# Antibody Fv variants against a putative chaperone

The site on this putative chaperone posed a mixed chemical problem: a binder had to cover a largely hydrophobic helix while accommodating the polar backbone of the N-terminal loop and two arginines in a loop beyond the helix. All structures and binding outcomes here were computed, and none was measured.

Target: MGVLQGLTAMYAITIYYDGTRNFQNIRPEYVEPVKKLAGEEYEDTTILNALNKKYITQQEFDETMAYKEAAAAQPQA

Starting design: VH: EVQLVQSGAEVKKPGASVKVSCKASGYTFATQFMHWVRQAPGQGLEWIGYILPGIQKPTYRRKFQGRVTMTADTSTSTVYMELSSLRSEDTAVYYCARLDLDSPTSNLEYWGQGTLVTVSS VL: DVQVTQSPSSLSASVGDRVTITCRSSQSLVSGYGTIGLSWYLHKPGKAPQLLIYEASTRLSGVPDRFSGSGSGTDFTLTISSLQPEDFATYYCQQIWILPFTFGQGTKVEIK

Here is the predicted structure of the unmutated complex.
Amino acid sequence: MGVLQGLTAMYAITIYYDGTRNFQNIRPEYVEPVKKLAGEEYEDTTILNALNKKYITQQEFDETMAYKEAAAAQPQA
Amino acid sequence: EVQLVQSGAEVKKPGASVKVSCKASGYTFATQFMHWVRQAPGQGLEWIGYILPGIQKPTYRRKFQGRVTMTADTSTSTVYMELSSLRSEDTAVYYCARLDLDSPTSNLEYWGQGTLVTVSS
Amino acid sequence: DVQVTQSPSSLSASVGDRVTITCRSSQSLVSGYGTIGLSWYLHKPGKAPQLLIYEASTRLSGVPDRFSGSGSGTDFTLTISSLQPEDFATYYCQQIWILPFTFGQGTKVEIK
């Protein structure tokens, strides 16, 4: 199902900044959109801090960084 | 039962600041966003921003950036909104409202009673 | 910012009338999977706003079934099938698709 970008932003804060939610306990349809939002909008240090605090797993960190790299490769039309 | 109880009405001079409080009960305060919305006389509703109380992390609408400060005290389950450099256009009823991220509703379902802030010379 | 615009700005109607209010968004509020970021509120003087409908058409528990919402994309409607005396209020649509969340300018419904 689709997702709302406003809710995606709030979920991302609770995962990457707060660690009170995780990718196992949010609605499943938000999992990939949240990783994508974080990759596209958060600094490397924010994402790395989430890994170091164990808010996200190594696999989730790698997937988030893949979205960041994909966004950086997109030329602005 | 979710309840949001706000502080009383305020009268301020232009250039001053106001700090409105919103005391929450009936849910896990630290992990749900608290939103602020205002309505000026004869105008519609205007979203100001929100805060995640557990980490004191606010997000503000650009129009208010630099003049609004939101804070939270988890020991009293209270959110504060401070608006500085007040002008007459800031006269409004200010509402806190809670959005529940874990509910299928995921909307502003519960509102405080509102706080009238009047800015006059 | 996404703007939502309501029509009409005000209306007068009698008890028992069917009332329709429209809300138009400056961009689509619908995800590729059908989730809709549009809500409707009722607001009476001296009271807090009251959520009526979320996701364009889903009625909040406890809201009378005379209230219904419809629409998709950029065009949405709120319908009151048989207006009651307690329904005079200002009605607002709100988009929660993307930050900043924005409200329509409101539609004041007056009872003749």

Numbering is sequential along each chain. Binder residues carry the prefix VH or VL, and unprefixed residues belong to the target.

## 1. VH T31W

VH Thr31, in CDR-H1, lay against Thr20 and made a backbone hydrogen bond to Arg21. Tryptophan left predicted affinity about the same. Both contacts persisted, suggesting that neither needed threonine, and the starting design was retained.

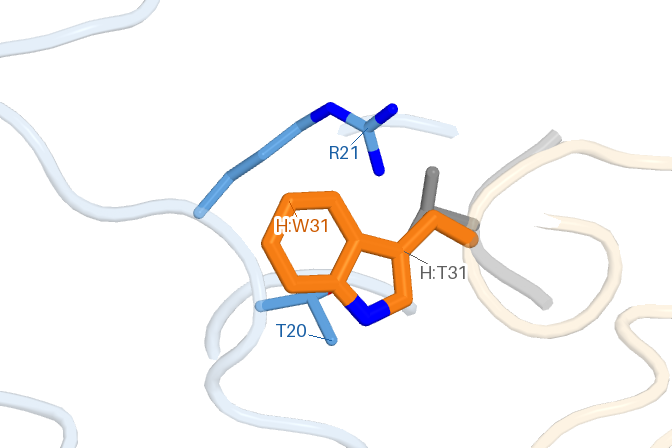
VH T31W beside Thr20 and Arg21, with the old side chain gray, the new one orange and target residues blue. Here and below, any dashes link polar atoms that lie close in one sampled model; some don't hold up in repeat predictions, and the text doesn't count them.

## 2. VL Y33N

VL Tyr33, in CDR-L1, only grazed Gly2. With asparagine, the modelled interaction got stronger, and the change was carried forward. VL Asn33 settled against Gly2, perhaps because a small amide fitted the exposed N-terminal backbone better than a bulky ring.

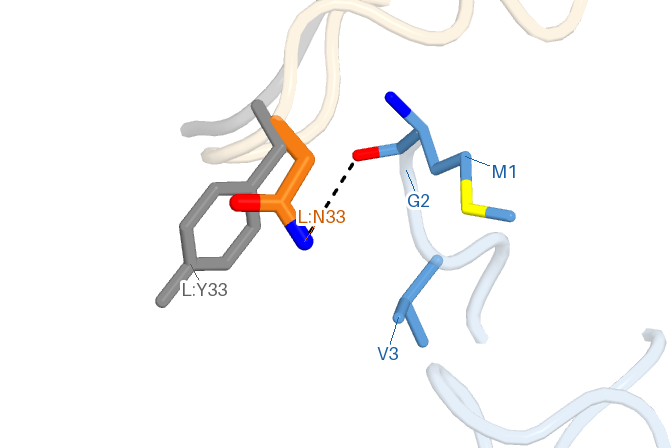
VL Y33N with Met1, Gly2 and Val3.

## 3. VL S31D

In the same loop, VL Ser31 contacted Gly2 and Val3. Aspartate increased predicted affinity, making VL S31D/Y33N the best design so far. VL Asp31 kept both contacts and added a hydrogen bond to the Val3 backbone, although VL Asn33 stopped resting on Gly2. Carboxylates readily accept hydrogen bonds from backbone amides, which may explain the gain.

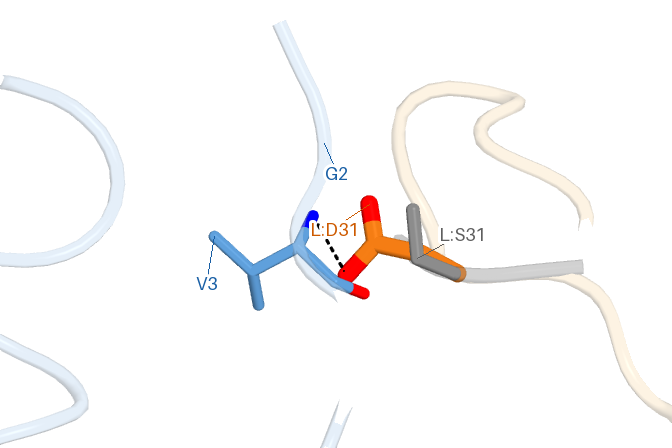
VL S31D with Gly2 and Val3.

## 4. VL G37V

VL Gly37, also in CDR-L1, made marginal contact with Leu4. Predicted affinity decreased sharply with valine, and the change was dropped. Valine found no stable partner, while VL Asp31 lost its packing against Gly2 and VL Thr35 against Leu4. A branched side chain probably crowded or reshaped the loop.

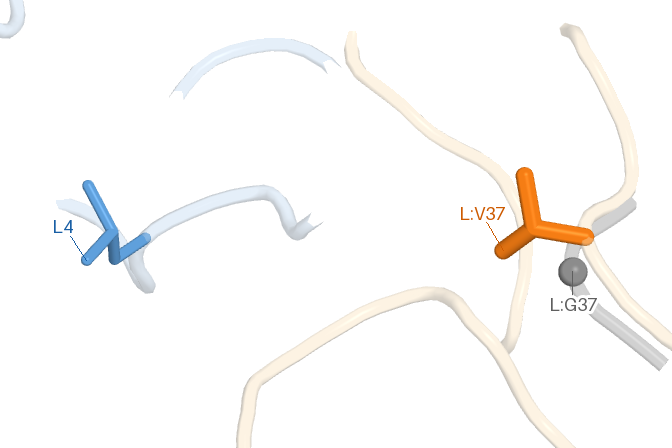
VL G37V with Leu4.

## 5. VL T35G

VL Thr35, in CDR-L1, hydrogen-bonded to the Gly2 backbone and rested against Gly2 and Leu4. Glycine made little difference to the modelled interaction and was not adopted. Only faint contacts with Gly2, Val3 and Leu4 remained, so the contacts did not explain this tolerance.

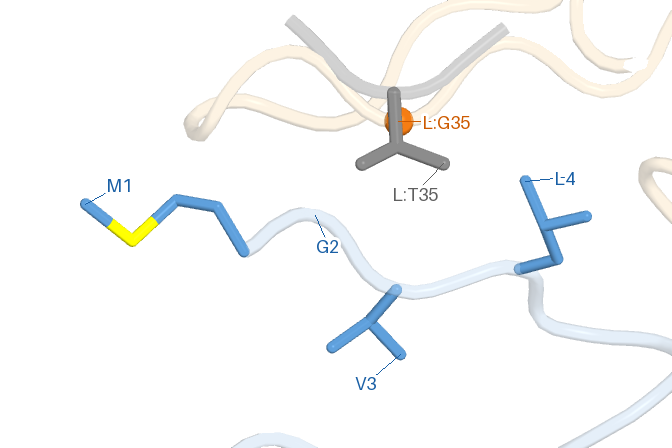
VL T35G with Met1, Gly2, Val3 and Leu4.

## 6. VH T31E

This trial placed glutamate at VH Thr31, which touched Thr20 and Arg21. Predicted affinity held roughly steady, and threonine stayed. Glutamate reproduced the packing and backbone hydrogen bond but formed no salt bridge with Arg21, so its charge apparently added little.

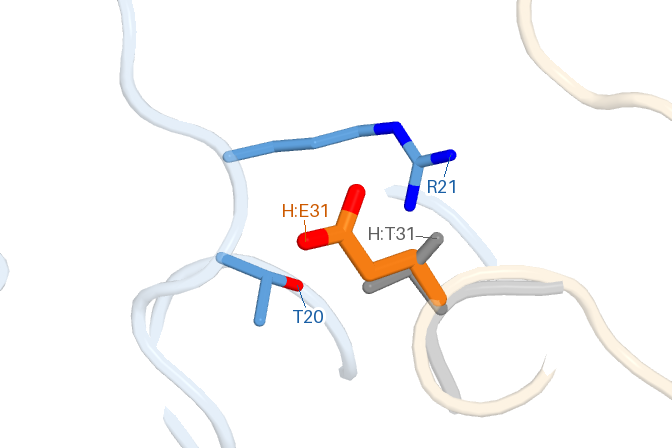
VH T31E with Thr20 and Arg21.

## 7. VH Q32I

VH Gln32, in CDR-H1, just brushed Arg21. Isoleucine gave a modelled interaction of similar strength and was not kept. It made no lasting target contact, and VH Thr31 lost its hydrogen bond to Arg21. Contact with Leu7 passed from VH Ser106 to VH Leu101, possibly offsetting that loss.

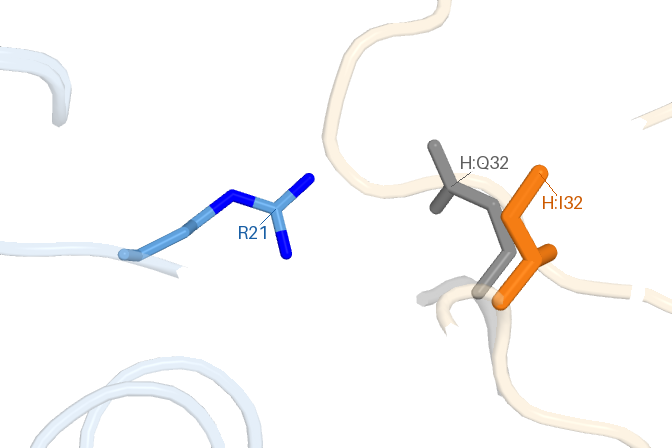
VH Q32I with Arg21.

## 8. VH Y50I

VH Tyr50, in CDR-H2, sat against Met10 on the helix. With isoleucine, predicted affinity was essentially unchanged, so tyrosine remained. The shorter side chain scarcely reached Met10, and the contacts of VH His35 with Met10 and VH Ser106 with Leu7 disappeared. Other hydrophobic residues around Met10 may have covered it sufficiently.

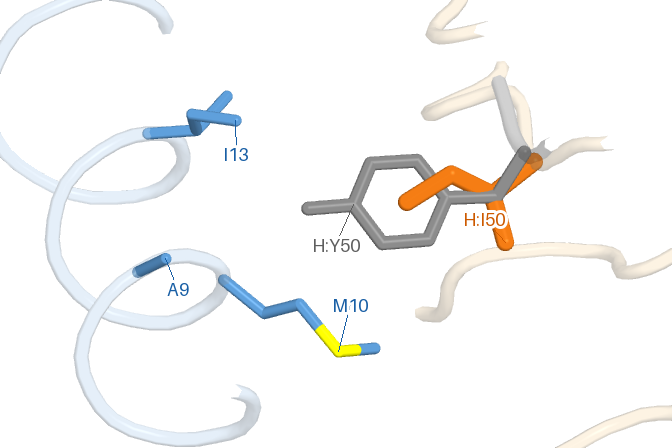
VH Y50I with Ala9, Met10 and Ile13.

## 9. VH S103E

VH Ser103, in CDR-H3, lightly touched Arg27. Glutamate had no appreciable effect on predicted affinity and was set aside. It too only skimmed Arg27, without a salt bridge, consistent with a peripheral position.

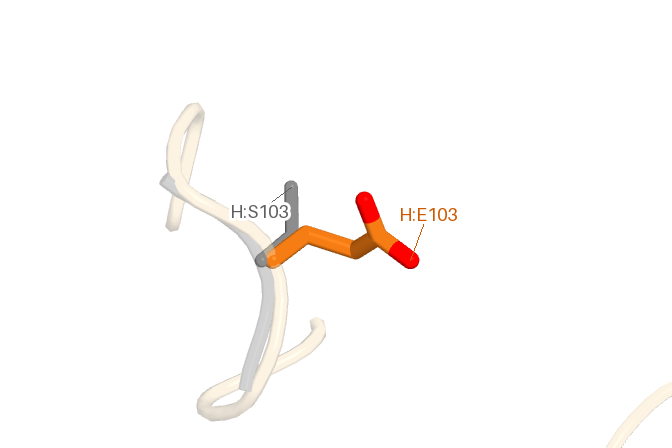
VH S103E, with no target residue near enough to be drawn.

## 10. VH F33P

VH Phe33, in CDR-H1, covered Met10, Ile13 and Thr14. The modelled interaction became much weaker with proline, which was rejected. Proline reached only Met10, and VH His35, VH Leu52 and VH Ser106 lost contact with Met10, Asp18 and Leu7, respectively. New contacts elsewhere, including hydrogen bonds to Arg21 and Arg27, apparently could not replace a broad ring across the helix. Proline may also have strained the binder's backbone.

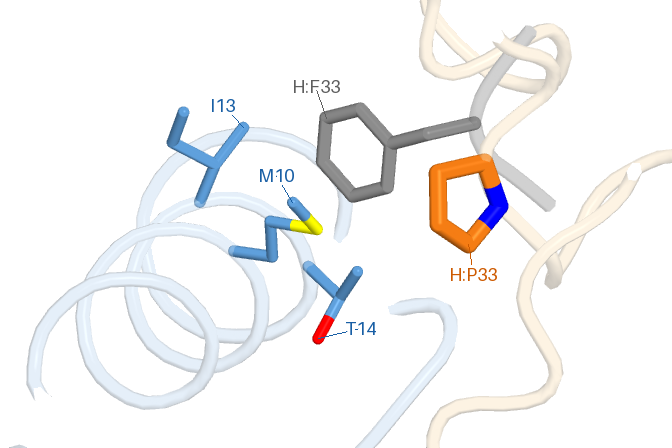
VH F33P with Met10, Ile13 and Thr14.

## 11. VH Q32W

Tryptophan replaced VH Gln32, which lay at the fringe of Arg21. Predicted affinity decreased, and glutamine was retained. Contact with Arg21 stayed marginal, while VH Leu101 gained contact with Leu7. Neither explained the decline, though the large indole may have been hard to accommodate.

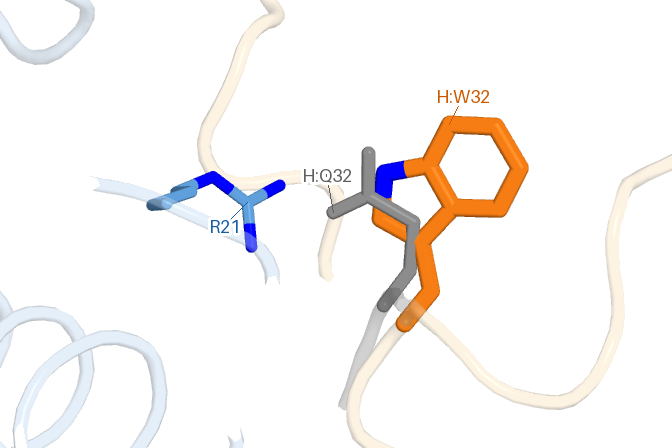
VH Q32W with Arg21.

## 12. VL F101L

VL Phe101, in CDR-L3, lay over Gly6 and Met10. Leucine weakened the modelled interaction and was discarded. It held neither contact, and VL Ile96 parted from Leu4, although VL Asn33 regained Gly2. Hydrophobicity alone seemed insufficient without the ring's reach and flat face.

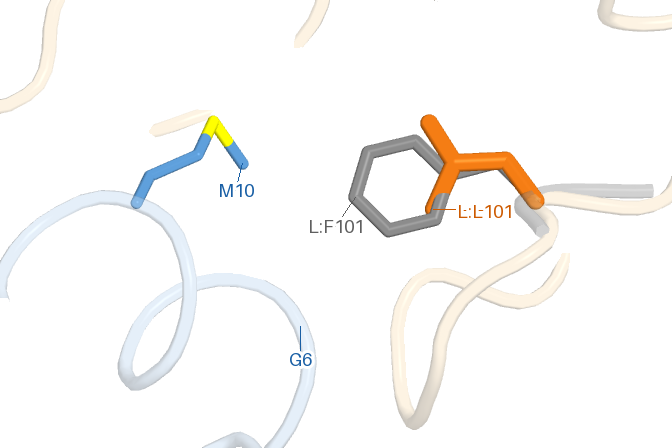
VL F101L with Gly6 and Met10.

## 13. VH Q32D

VH Gln32, with its slight contact to Arg21, was changed to aspartate. Predicted affinity stayed about level, and the best design so far stood. Aspartate formed a salt bridge with Arg21, and VH Leu101 picked up Leu7. The bridge may have only repaid the cost of desolvating its charges, particularly as VH Asp102 already paired with that arginine.

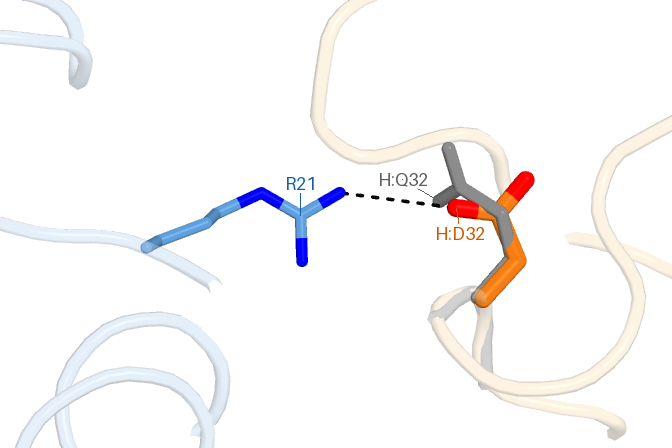
VH Q32D with Arg21.

## 14. VH L101Y

VH Leu101, in CDR-H3, nestled among Met10, Tyr11 and Arg21, with a backbone hydrogen bond to Tyr11. Tyrosine caused a large decrease in predicted affinity and was not carried forward. It contacted Met10, Tyr11 and Thr14, and the backbone bond switched to Arg27. Although VH Asp102 gained contacts with Tyr11, VH Thr31 lost Thr20 and Arg21, and VH Leu52 lost Thr14. The larger ring probably displaced neighbouring loops.

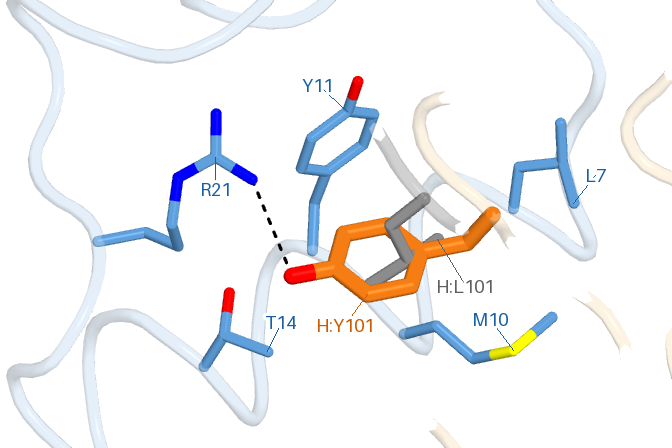
VH L101Y with Leu7, Met10, Tyr11, Thr14 and Arg21.

## 15. VL W97N

VL Trp97, in CDR-L3, pressed against Leu4 and Gln5 and formed backbone-to-backbone hydrogen bonds with Gln5 and Gly6. The modelled interaction got weaker with asparagine, so tryptophan stayed. The hydrogen bonds and Leu4 contact survived, but packing against Gln5 did not, suggesting that the indole surface made its own contribution.

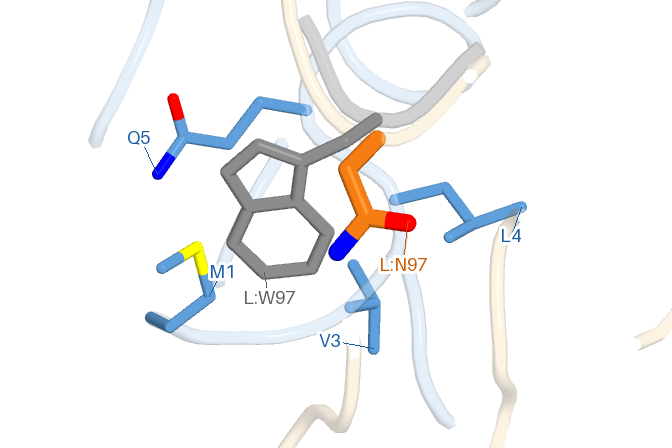
VL W97N with Met1, Val3, Leu4 and Gln5.

## The final design and what the target favored

The best design overall was VL S31D/Y33N, whose predicted affinity was far higher than that of the starting design.

Final design: VH: EVQLVQSGAEVKKPGASVKVSCKASGYTFATQFMHWVRQAPGQGLEWIGYILPGIQKPTYRRKFQGRVTMTADTSTSTVYMELSSLRSEDTAVYYCARLDLDSPTSNLEYWGQGTLVTVSS VL: DVQVTQSPSSLSASVGDRVTITCRSSQSLVDGNGTIGLSWYLHKPGKAPQLLIYEASTRLSGVPDRFSGSGSGTDFTLTISSLQPEDFATYYCQQIWILPFTFGQGTKVEIK

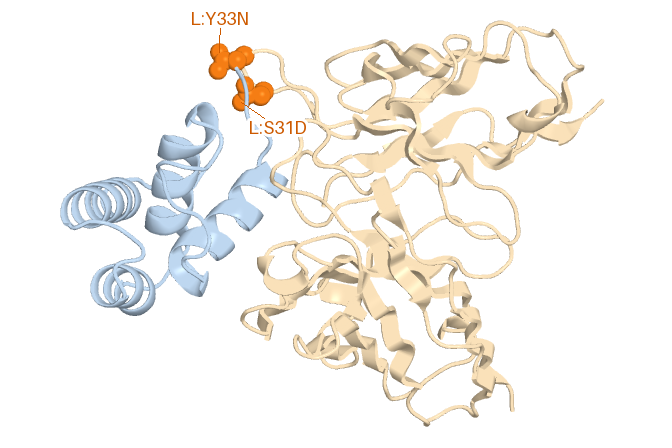
The final complex, with the target pale blue, the binder pale orange and the VL S31D/Y33N side chains as orange spheres.

At the target's N-terminus, the predictions favored compact polar side chains that hydrogen-bond to backbone: in the final model, VL Asp31 bonded to Val3 and VL Asn33 to Met1. Along the helix, they favored aromatic rings at VH Phe33, VL Trp97 and VL Phe101, with the moderately sized VH Leu101 helping to enclose Met10. Contacts from CDR-H2 to Tyr17 and Asp18, and the VH Asp102 salt bridge, extended the interface but were not tested directly.

The predictions argued against removing those three rings or adding bulk through VL G37V, VH Q32W or VH L101Y. VH Thr31, VH Tyr50, VH Ser103 and VL Thr35 tolerated the changes tried. Extra acidic residues near Arg21 and Arg27 brought no clear predicted benefit, even when a salt bridge formed.